Interviewer: The surface our binder covers is largely greasy, with some charged residues among the hydrophobic ones, and is built from helices and the loops beside them. It belongs to a YbaB/EbfC family DNA-binding protein from Ammonifex. The binder is a 67-residue minibinder. Here are the two starting sequences.
Target: MWELSGLGDLLNKVGKIAEALKESRVEVQGKWVTLVFNGMQEVLRIRVAPEGCKDIGKLEADLARTFNQGLILSRQAAKKKIEEITGWSIPEIPGLL
Starting binder: QSRHELSAEERRELRELLEAAKDELIEEFEELARRGDDEDSDEVRAELKEEIRIIEFLISFLSGDED

In silico complex, binder last:
């Protein structure tokens, strides 16, 4: 199942994975912000509720917390998609995004 | 539909294959840069950078607790 017949087979799997990760979406909601990530841990959209604009310091804290949450959730979603496509079971690596 | 749990050796081998693929793409990228400006080279170089970035991302799932 994991065996590769060569570099070409590996690159084909890389392309399939890349396409799937770029098309995936993870929406993360904070108190005043909503972020959308793809499976490559890229933020695609930020929305700020009007109430969040009343206190910039609290907004910045909410954004930082929500962004970090999105990085984690996006990476978890990416891992699951990679496992689906490859048939692998990949151990979790603590502290790595 | 059972998954294959990757051993430490299998992760190392996959990392080595992915690193080799990355090095090949980097070499191709640098060759296009040395040829100077032509009409298609900027677009091809951008695609190579994206492929390299994807390979680096995949390697990050295979790294970690082994030497």
What touches what?

Designer: The binder's first loop runs along the target's Gly87, Trp88 and Ser89. Helix 1 places leucines near the target's Leu10 and Trp88. Helix 2 does most of the work: Ile54, Phe57, Leu58 and Phe61 cover target residues including Val14, Ile17, Ala18, Leu21, Ala78 and Ile82, while Glu50 and Arg53 form salt bridges with the target's Lys22 and Glu42.

Interviewer: How solid is all this?

Designer: Nothing here comes from the bench: the structures and the effects on binding are all computer predictions. Each mutant is compared with the baseline, the best design so far.

Interviewer: Take H4R + F61W. What do the old residues do?

Designer: His4, in the first loop, packs on the target's Trp2 and pairs backbone to backbone with Gly87 and Ser89. Phe61, on helix 2, packs on Arg75, Ala78, Lys79 and Ile82. The double mutant is predicted to be damaging, so the baseline stays. Arg4 moves to Met1 and keeps only the Ser89 backbone bond, while Trp61 touches just Lys79 and Ile90. The Arg53 salt bridge also disappears. The pair probably gives up more contact than it gains, but the two changes can't be separated.

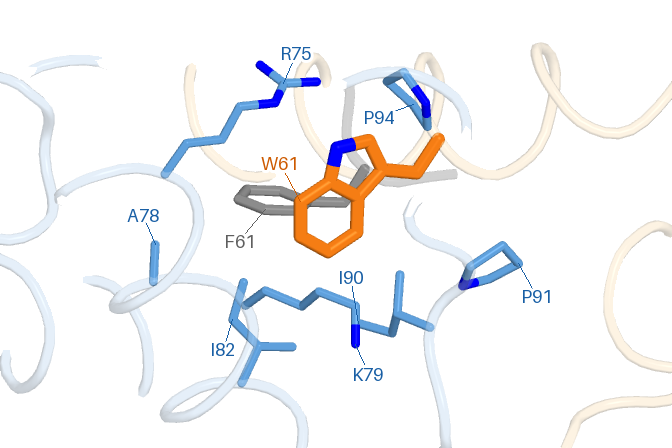
Close-up of F61W, with the old side chain gray, the new one orange, and the target's Arg75, Ala78, Lys79, Ile82, Ile90, Pro91 and Pro94 blue. The close-ups each come from a single predicted structure, whose polar contacts are dashed; the text follows the consensus of the predictions, so the two can differ.

Interviewer: And H4I + R53K + S60W?

Designer: We know His4. Arg53 holds the salt bridge with the target's Glu42, and Ser60 hydrogen-bonds to Arg75 through both its backbone and its side chain. Predicted binding is far weaker, and the baseline is unchanged. The model finds no placement it trusts, so there are no new contacts to read. Swapping small, polar Ser60 for bulky tryptophan may contribute, though nothing isolates it.

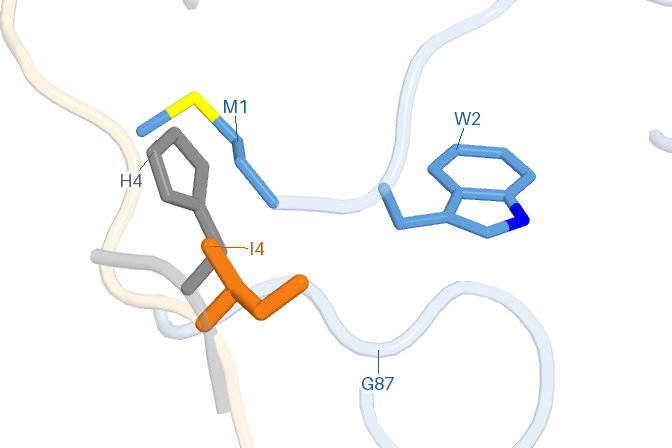
Close-up of H4I, with the target's Met1, Trp2 and Gly87.

Interviewer: What about E50D + D65G?

Designer: Glu50, on helix 2, packs on the target's Lys22 and forms a salt bridge with it. Asp65, in the tail, has no steady contact. This mutant is expected to hurt binding, and it is set aside. Asp50 keeps the salt bridge but loses the packing, perhaps because its side chain is shorter. Arg3 also lets go of Ser89. These are small losses, and they don't show which change matters.

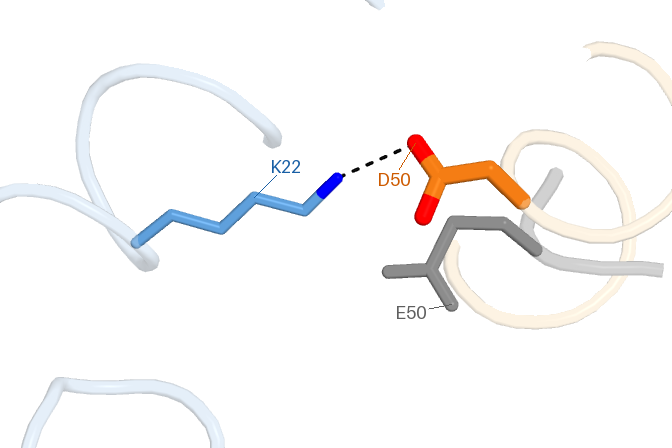
Close-up of E50D, with the target's Lys22.

Interviewer: Now L17Y + F61V.

Designer: Leu17, on helix 1, packs on the target's Leu10; Phe61 covers the Arg75-to-Ile82 patch. The prediction is a large loss of binding, so neither change is kept. No reliable pose emerges. Valine is much smaller than phenylalanine and probably covers that patch poorly, but L17Y may share the blame.

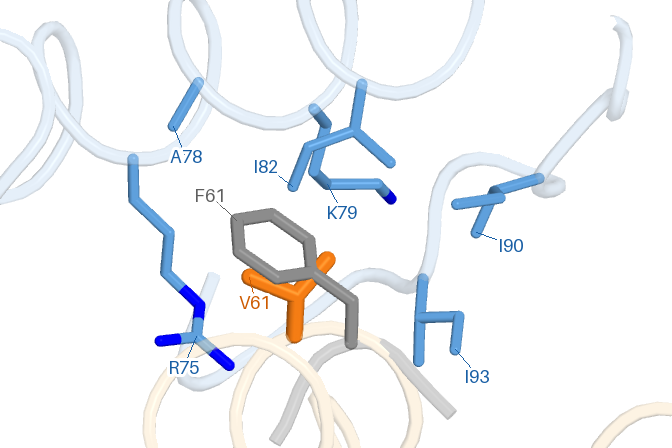
Close-up of F61V, with the target's Arg75, Ala78, Lys79, Ile82, Ile90 and Ile93.

Interviewer: L14Q + R53E + L58R puts polar or charged groups at three positions. What is there now?

Designer: Leu14 packs on the target's Trp88, Arg53 pairs with Glu42, and Leu58 sits against Val14, Ile17 and Ile82. The triple mutant is predicted to be severely damaging, and the baseline holds. Again the pose is unreliable. The likely reasons are polar groups facing greasy residues and, at position 53, a negative charge facing another.

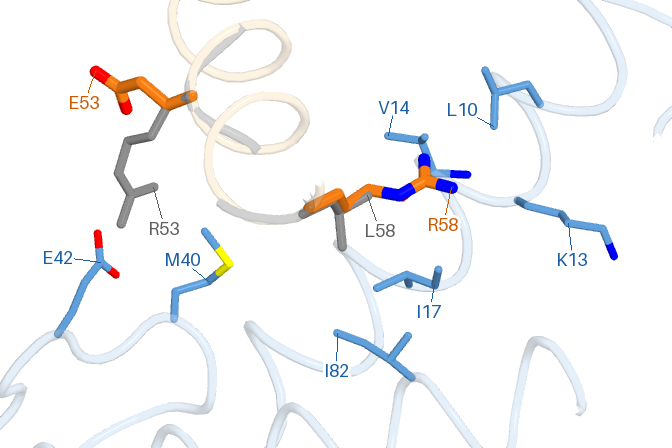
Close-up of L58R and R53E, laid onto the earlier design's pose, with the target's Leu10, Lys13, Val14, Ile17, Met40, Glu42 and Ile82.

Interviewer: Then E50D + F57M + F61W, two of which we have met in other company.

Designer: Phe57 packs on the target's Leu21, Met40, Gln41 and Ala78; Glu50 and Phe61 are as described. This combination is predicted to boost binding, and all three changes enter the baseline. Trp61 now packs on Arg75, Lys79, Ile82 and Ile90. Asp50 keeps its salt bridge and reaches Met40, though it sits near the like-charged Glu42. Met57 only grazes Arg75 and Ala78. Helix 1 gains contacts with Leu7 and Leu11. Tryptophan's larger aromatic surface may help, but the credit belongs to the set.

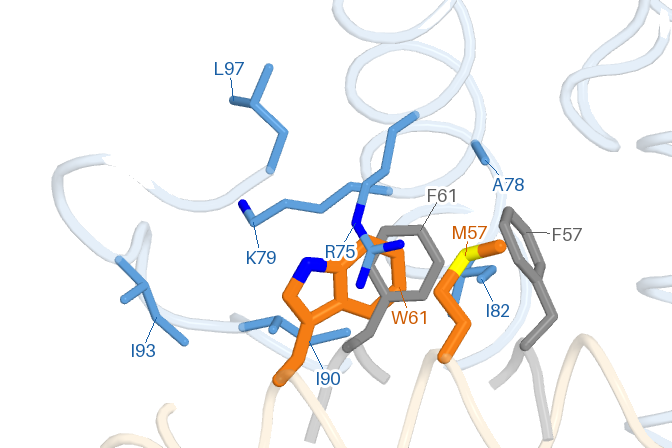
Close-up of F61W and F57M, with the target's Arg75, Ala78, Lys79, Ile82, Ile90, Ile93 and Leu97.

Interviewer: On that new baseline, L25N + I55L?

Designer: Leu25, on helix 1, packs on the target's Leu11, and Ile55, on helix 2, packs on Val14. Predicted binding is weaker, so both changes are dropped. Leu55 still packs on Val14, but Asn25 merely brushes Leu11. A polar side chain there is a plausible cause, though not a proven one.

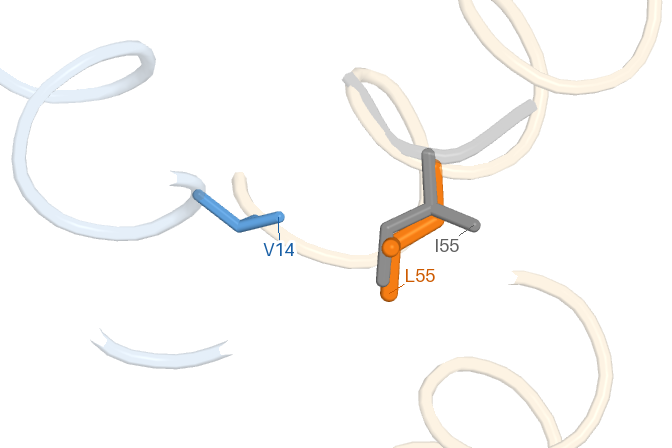
Close-up of I55L, with the target's Val14.

Interviewer: L6I + R53N + M57V?

Designer: Leu6 packs on the target's Trp88. Arg53 touches Met40 and pairs with Glu42, and Met57 makes only light contact. The mutant is predicted to diminish binding greatly, and the baseline stands. Ile6 and Asn53 just skim their old partners, Val57 shifts to Leu96, and Trp61 loses Arg75. Uncharged asparagine can't form the salt bridge with Glu42, which probably accounts for part of the drop.

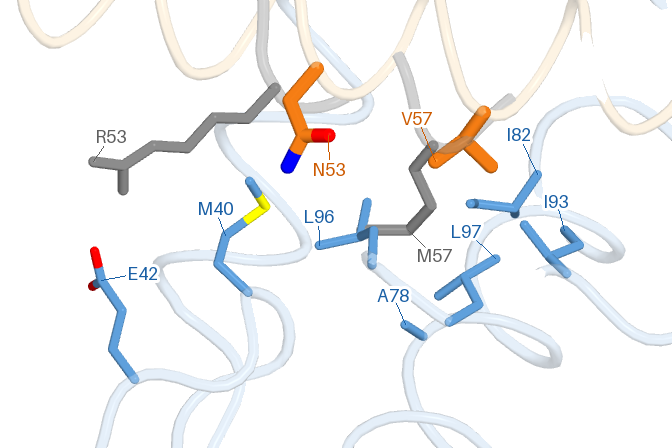
Close-up of R53N and M57V, with the target's Met40, Glu42, Ala78, Ile82, Ile93, Leu96 and Leu97.

Interviewer: H4F + D50T?

Designer: His4 now contributes only its backbone bonds to the target's Gly87 and Ser89. Asp50 holds Lys22 and touches Met40. The pair is expected to hurt, and it goes no further. Phe4 has no steady contact at all. Thr50 packs on Ala18, Lys22 and Met40, but has no charge to offer Lys22. Losing those polar links likely outweighs the added packing.

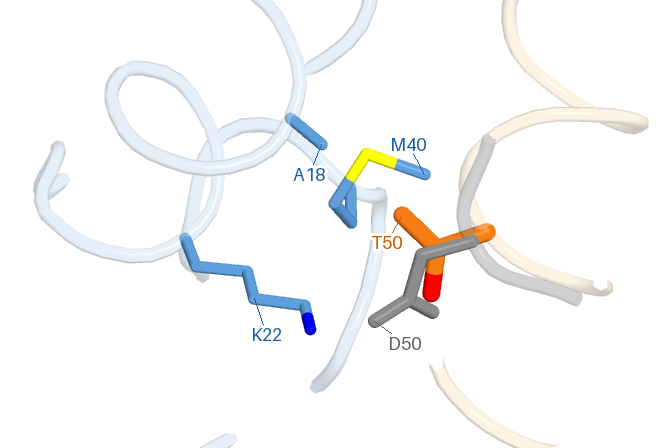
Close-up of D50T, with the target's Ala18, Lys22 and Met40.

Interviewer: R53Q + I54N?

Designer: Arg53 is as before. Ile54 is buried among the target's Val14, Ile17, Ala18, Leu21 and Met40. A steep fall in binding is predicted, leaving the baseline alone. No trustworthy pose comes back. Polar asparagine in such a greasy spot is a likely contributor, alongside the lost arginine charge.

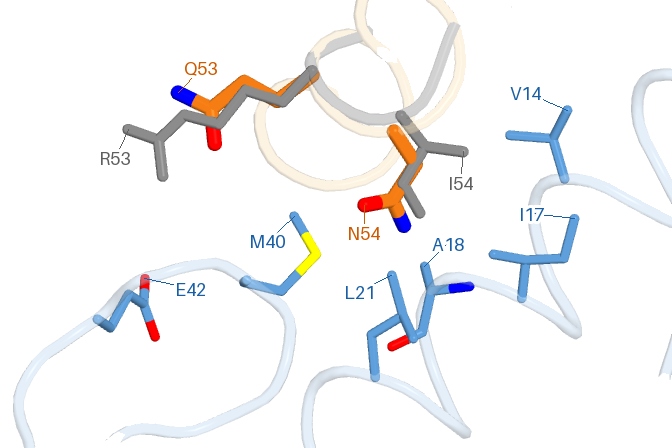
Close-up of I54N and R53Q, laid onto the earlier design's pose, with the target's Val14, Ile17, Ala18, Leu21, Met40 and Glu42.

Interviewer: L14F + A20E keeps position 14 greasy. What happens?

Designer: Leu14 packs on the target's Trp88, while Ala20 only skims Leu7. The mutant is predicted to be damaging, and leucine and alanine stay. Yet Phe14 packs on both Leu4 and Trp88, and Glu20 packs on Leu7. On contacts alone this looks like a gain, so they don't explain the result.

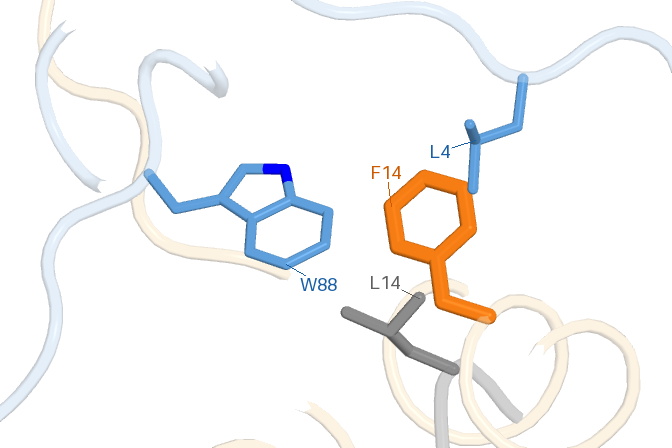
Close-up of L14F, with the target's Leu4 and Trp88.

Interviewer: H4Q + L14S + I54K?

Designer: Those are the loop's backbone bonds, the leucine on the target's Trp88, and the isoleucine in its greasy pocket. Together the changes are expected to hurt badly, and none is adopted. The model can't place this mutant with confidence. A charged lysine among hydrophobic residues is the plainest suspect, though it isn't tested alone.

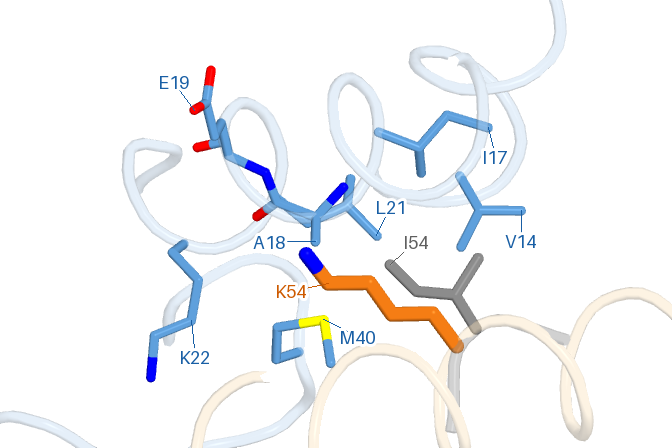
Close-up of I54K, laid onto the earlier design's pose, with the target's Val14, Ile17, Ala18, Glu19, Leu21, Lys22 and Met40.

Interviewer: S2P + I54V?

Designer: Ser2, near the start of the chain, has no steady contact; Ile54 has its five greasy neighbors. This pair is predicted to be advantageous, and both changes join the baseline. Pro2 still touches nothing steadily. Val54 gives up Leu21 but keeps Val14, Ile17, Ala18 and Met40, Asp50 also packs on Lys22, and Ser60's side chain bonds to Arg75. Valine is smaller but still greasy, which may suit the pocket. Proline's share is unknown.

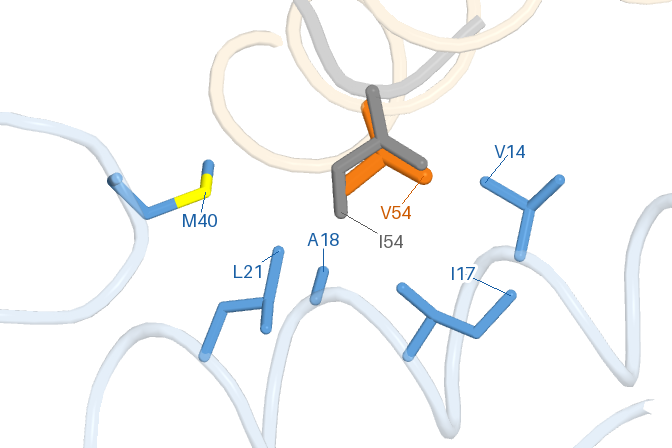
Close-up of I54V, with the target's Val14, Ile17, Ala18, Leu21 and Met40.

Interviewer: From there, E5M + I55W?

Designer: Glu5 grazes the target's Ser89, and Ile55 packs on Val14. Predicted binding is much weaker, so the baseline remains. Met5 does pack on Ser89, and Trp55 reaches both Leu11 and Val14. But Ala21 and Leu25 lose Leu11, and Glu51 loses Gly15. The bulky tryptophan may be displacing its neighbors.

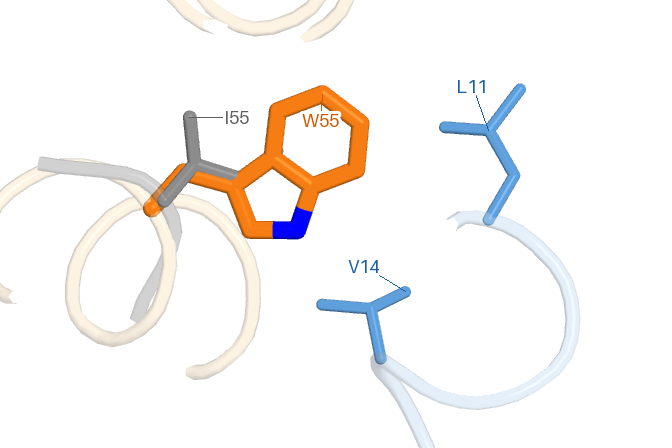
Close-up of I55W, with the target's Leu11 and Val14.

Interviewer: H4S + L14N?

Designer: Here it is the backbone bonds to the target's Gly87 and Ser89, and the packing on Trp88. The mutant is predicted to diminish binding and is not kept. Ser4 preserves both backbone bonds. Asn14 only skims Leu4 and Trp88, and although Leu62 now packs on Trp88, Ser60 and Trp61 lose Arg75. Asparagine's polarity is the likelier problem.

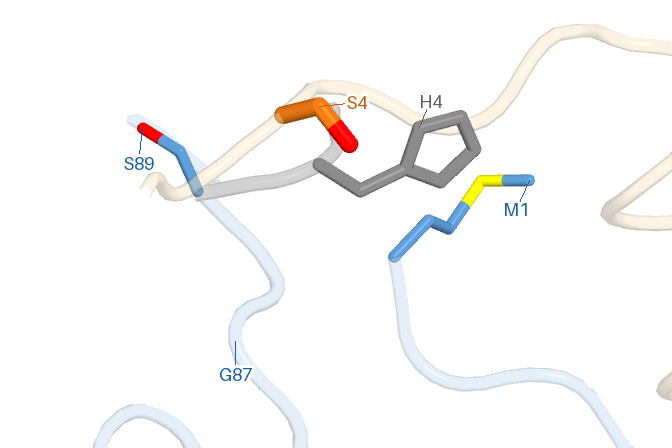
Close-up of H4S, with the target's Met1, Gly87 and Ser89.

Interviewer: A20E + K49R + L62Y?

Designer: Ala20 skims the target's Leu7; Lys49 and Leu62 have no steady contact. The set is predicted to be tolerated, with binding about the same, so the baseline isn't replaced. Glu20 packs on Leu7, Arg49 still touches nothing, and Tyr62's side chain bonds to the backbone of Ser89 while packing on Ile90 and Pro91. Why these extra contacts bring no benefit isn't clear.

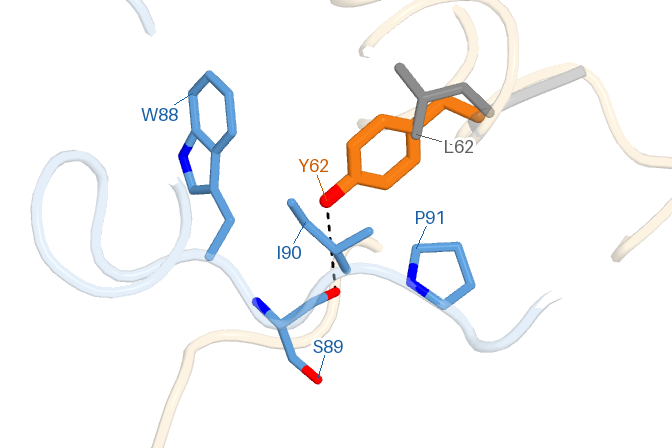
Close-up of L62Y, with the target's Trp88, Ser89, Ile90 and Pro91.

Interviewer: R3A + E10D + A21V?

Designer: Arg3 packs on the target's Glu83, Gly87, Trp88 and Ser89. Glu10 grazes Trp2, and Ala21 packs on Leu11. The triple mutant is expected to hurt, and it is rejected. Ala3 retains only Ser89, whereas Asp10 packs on Trp2 and Val21 touches both Leu7 and Leu11. Losing arginine's long side chain is the most visible cost.

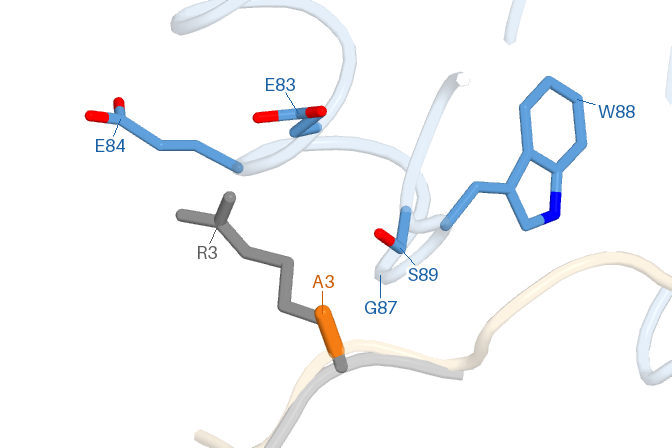
Close-up of R3A, with the target's Glu83, Glu84, Gly87, Trp88 and Ser89.

Interviewer: And L14D + I55F + D65E?

Designer: Leu14 and Ile55 pack on the target's Trp88 and Val14, and Asp65 brushes Pro91. The prediction is strongly damaging, and the baseline survives. Asp14 has no steady contact, Phe55 packs on Leu11 and Val14, and Glu65 brushes Ile93. Arg3 keeps only Ser89. A negative charge is a poor replacement for leucine against Trp88, which probably matters here.

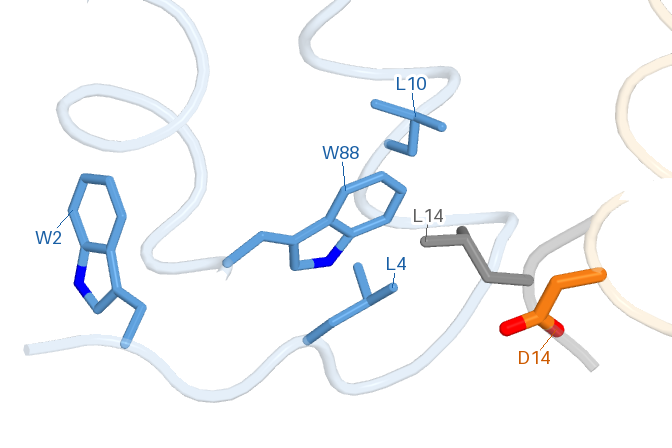
Close-up of L14D, with the target's Trp2, Leu4, Leu10 and Trp88.

Interviewer: So which design finishes best?

Designer: The S2P + I54V mutant, which also carries E50D, F57M and F61W. Its predicted binding is far stronger than the starting design's.
Final binder: QPRHELSAEERRELRELLEAAKDELIEEFEELARRGDDEDSDEVRAELKDEIRVIEMLISWLSGDED

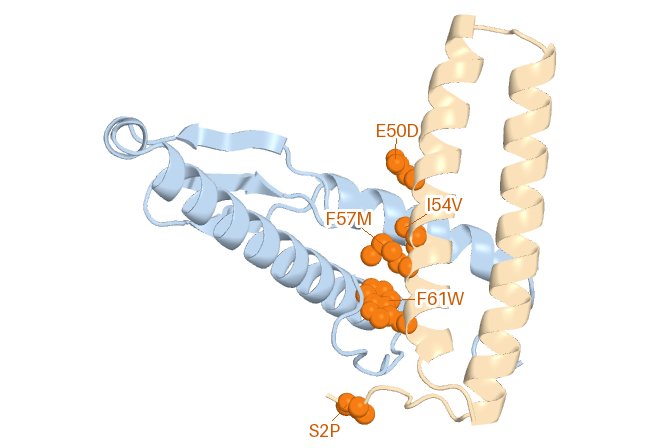
The whole final complex, with the target pale blue, the binder pale orange, and the side chains that differ from the start shown as orange spheres.

Interviewer: What does this target want from a binder?

Designer: The predictions favor a greasy helix 2. Position 54 wants a mid-sized aliphatic such as valine or isoleucine against the target's Val14, Ile17, Ala18 and Met40; the mutants with asparagine or lysine there fall hard. Isoleucine is the best choice seen at 55, since leucine, phenylalanine and tryptophan all appear in weaker mutants. At 61, a large aromatic suits the Arg75-to-Ile93 patch, with tryptophan in the best design.

Interviewer: And helix 1 and the loop?

Designer: Leucine is favored at 14, facing Trp88: glutamine, serine, asparagine, aspartate and even phenylalanine all sit in losing mutants. Leucines at 17 and 25 also look worth keeping. In the loop, Arg3 spans Glu83 to Ser89, and position 4 serves mainly through its backbone, so keeping that strand-like pairing matters more than decorating it.

Interviewer: Charges?

Designer: An acid at 50 answers Lys22. Arginine looks best at 53, near Met40 and Glu42, because every mutant that replaces it drops sharply. What to avoid is polar or charged groups facing the greasy patch, and oversized ones at 55. The doubt is that every mutant here combines changes, so these are leanings, not single-residue proofs.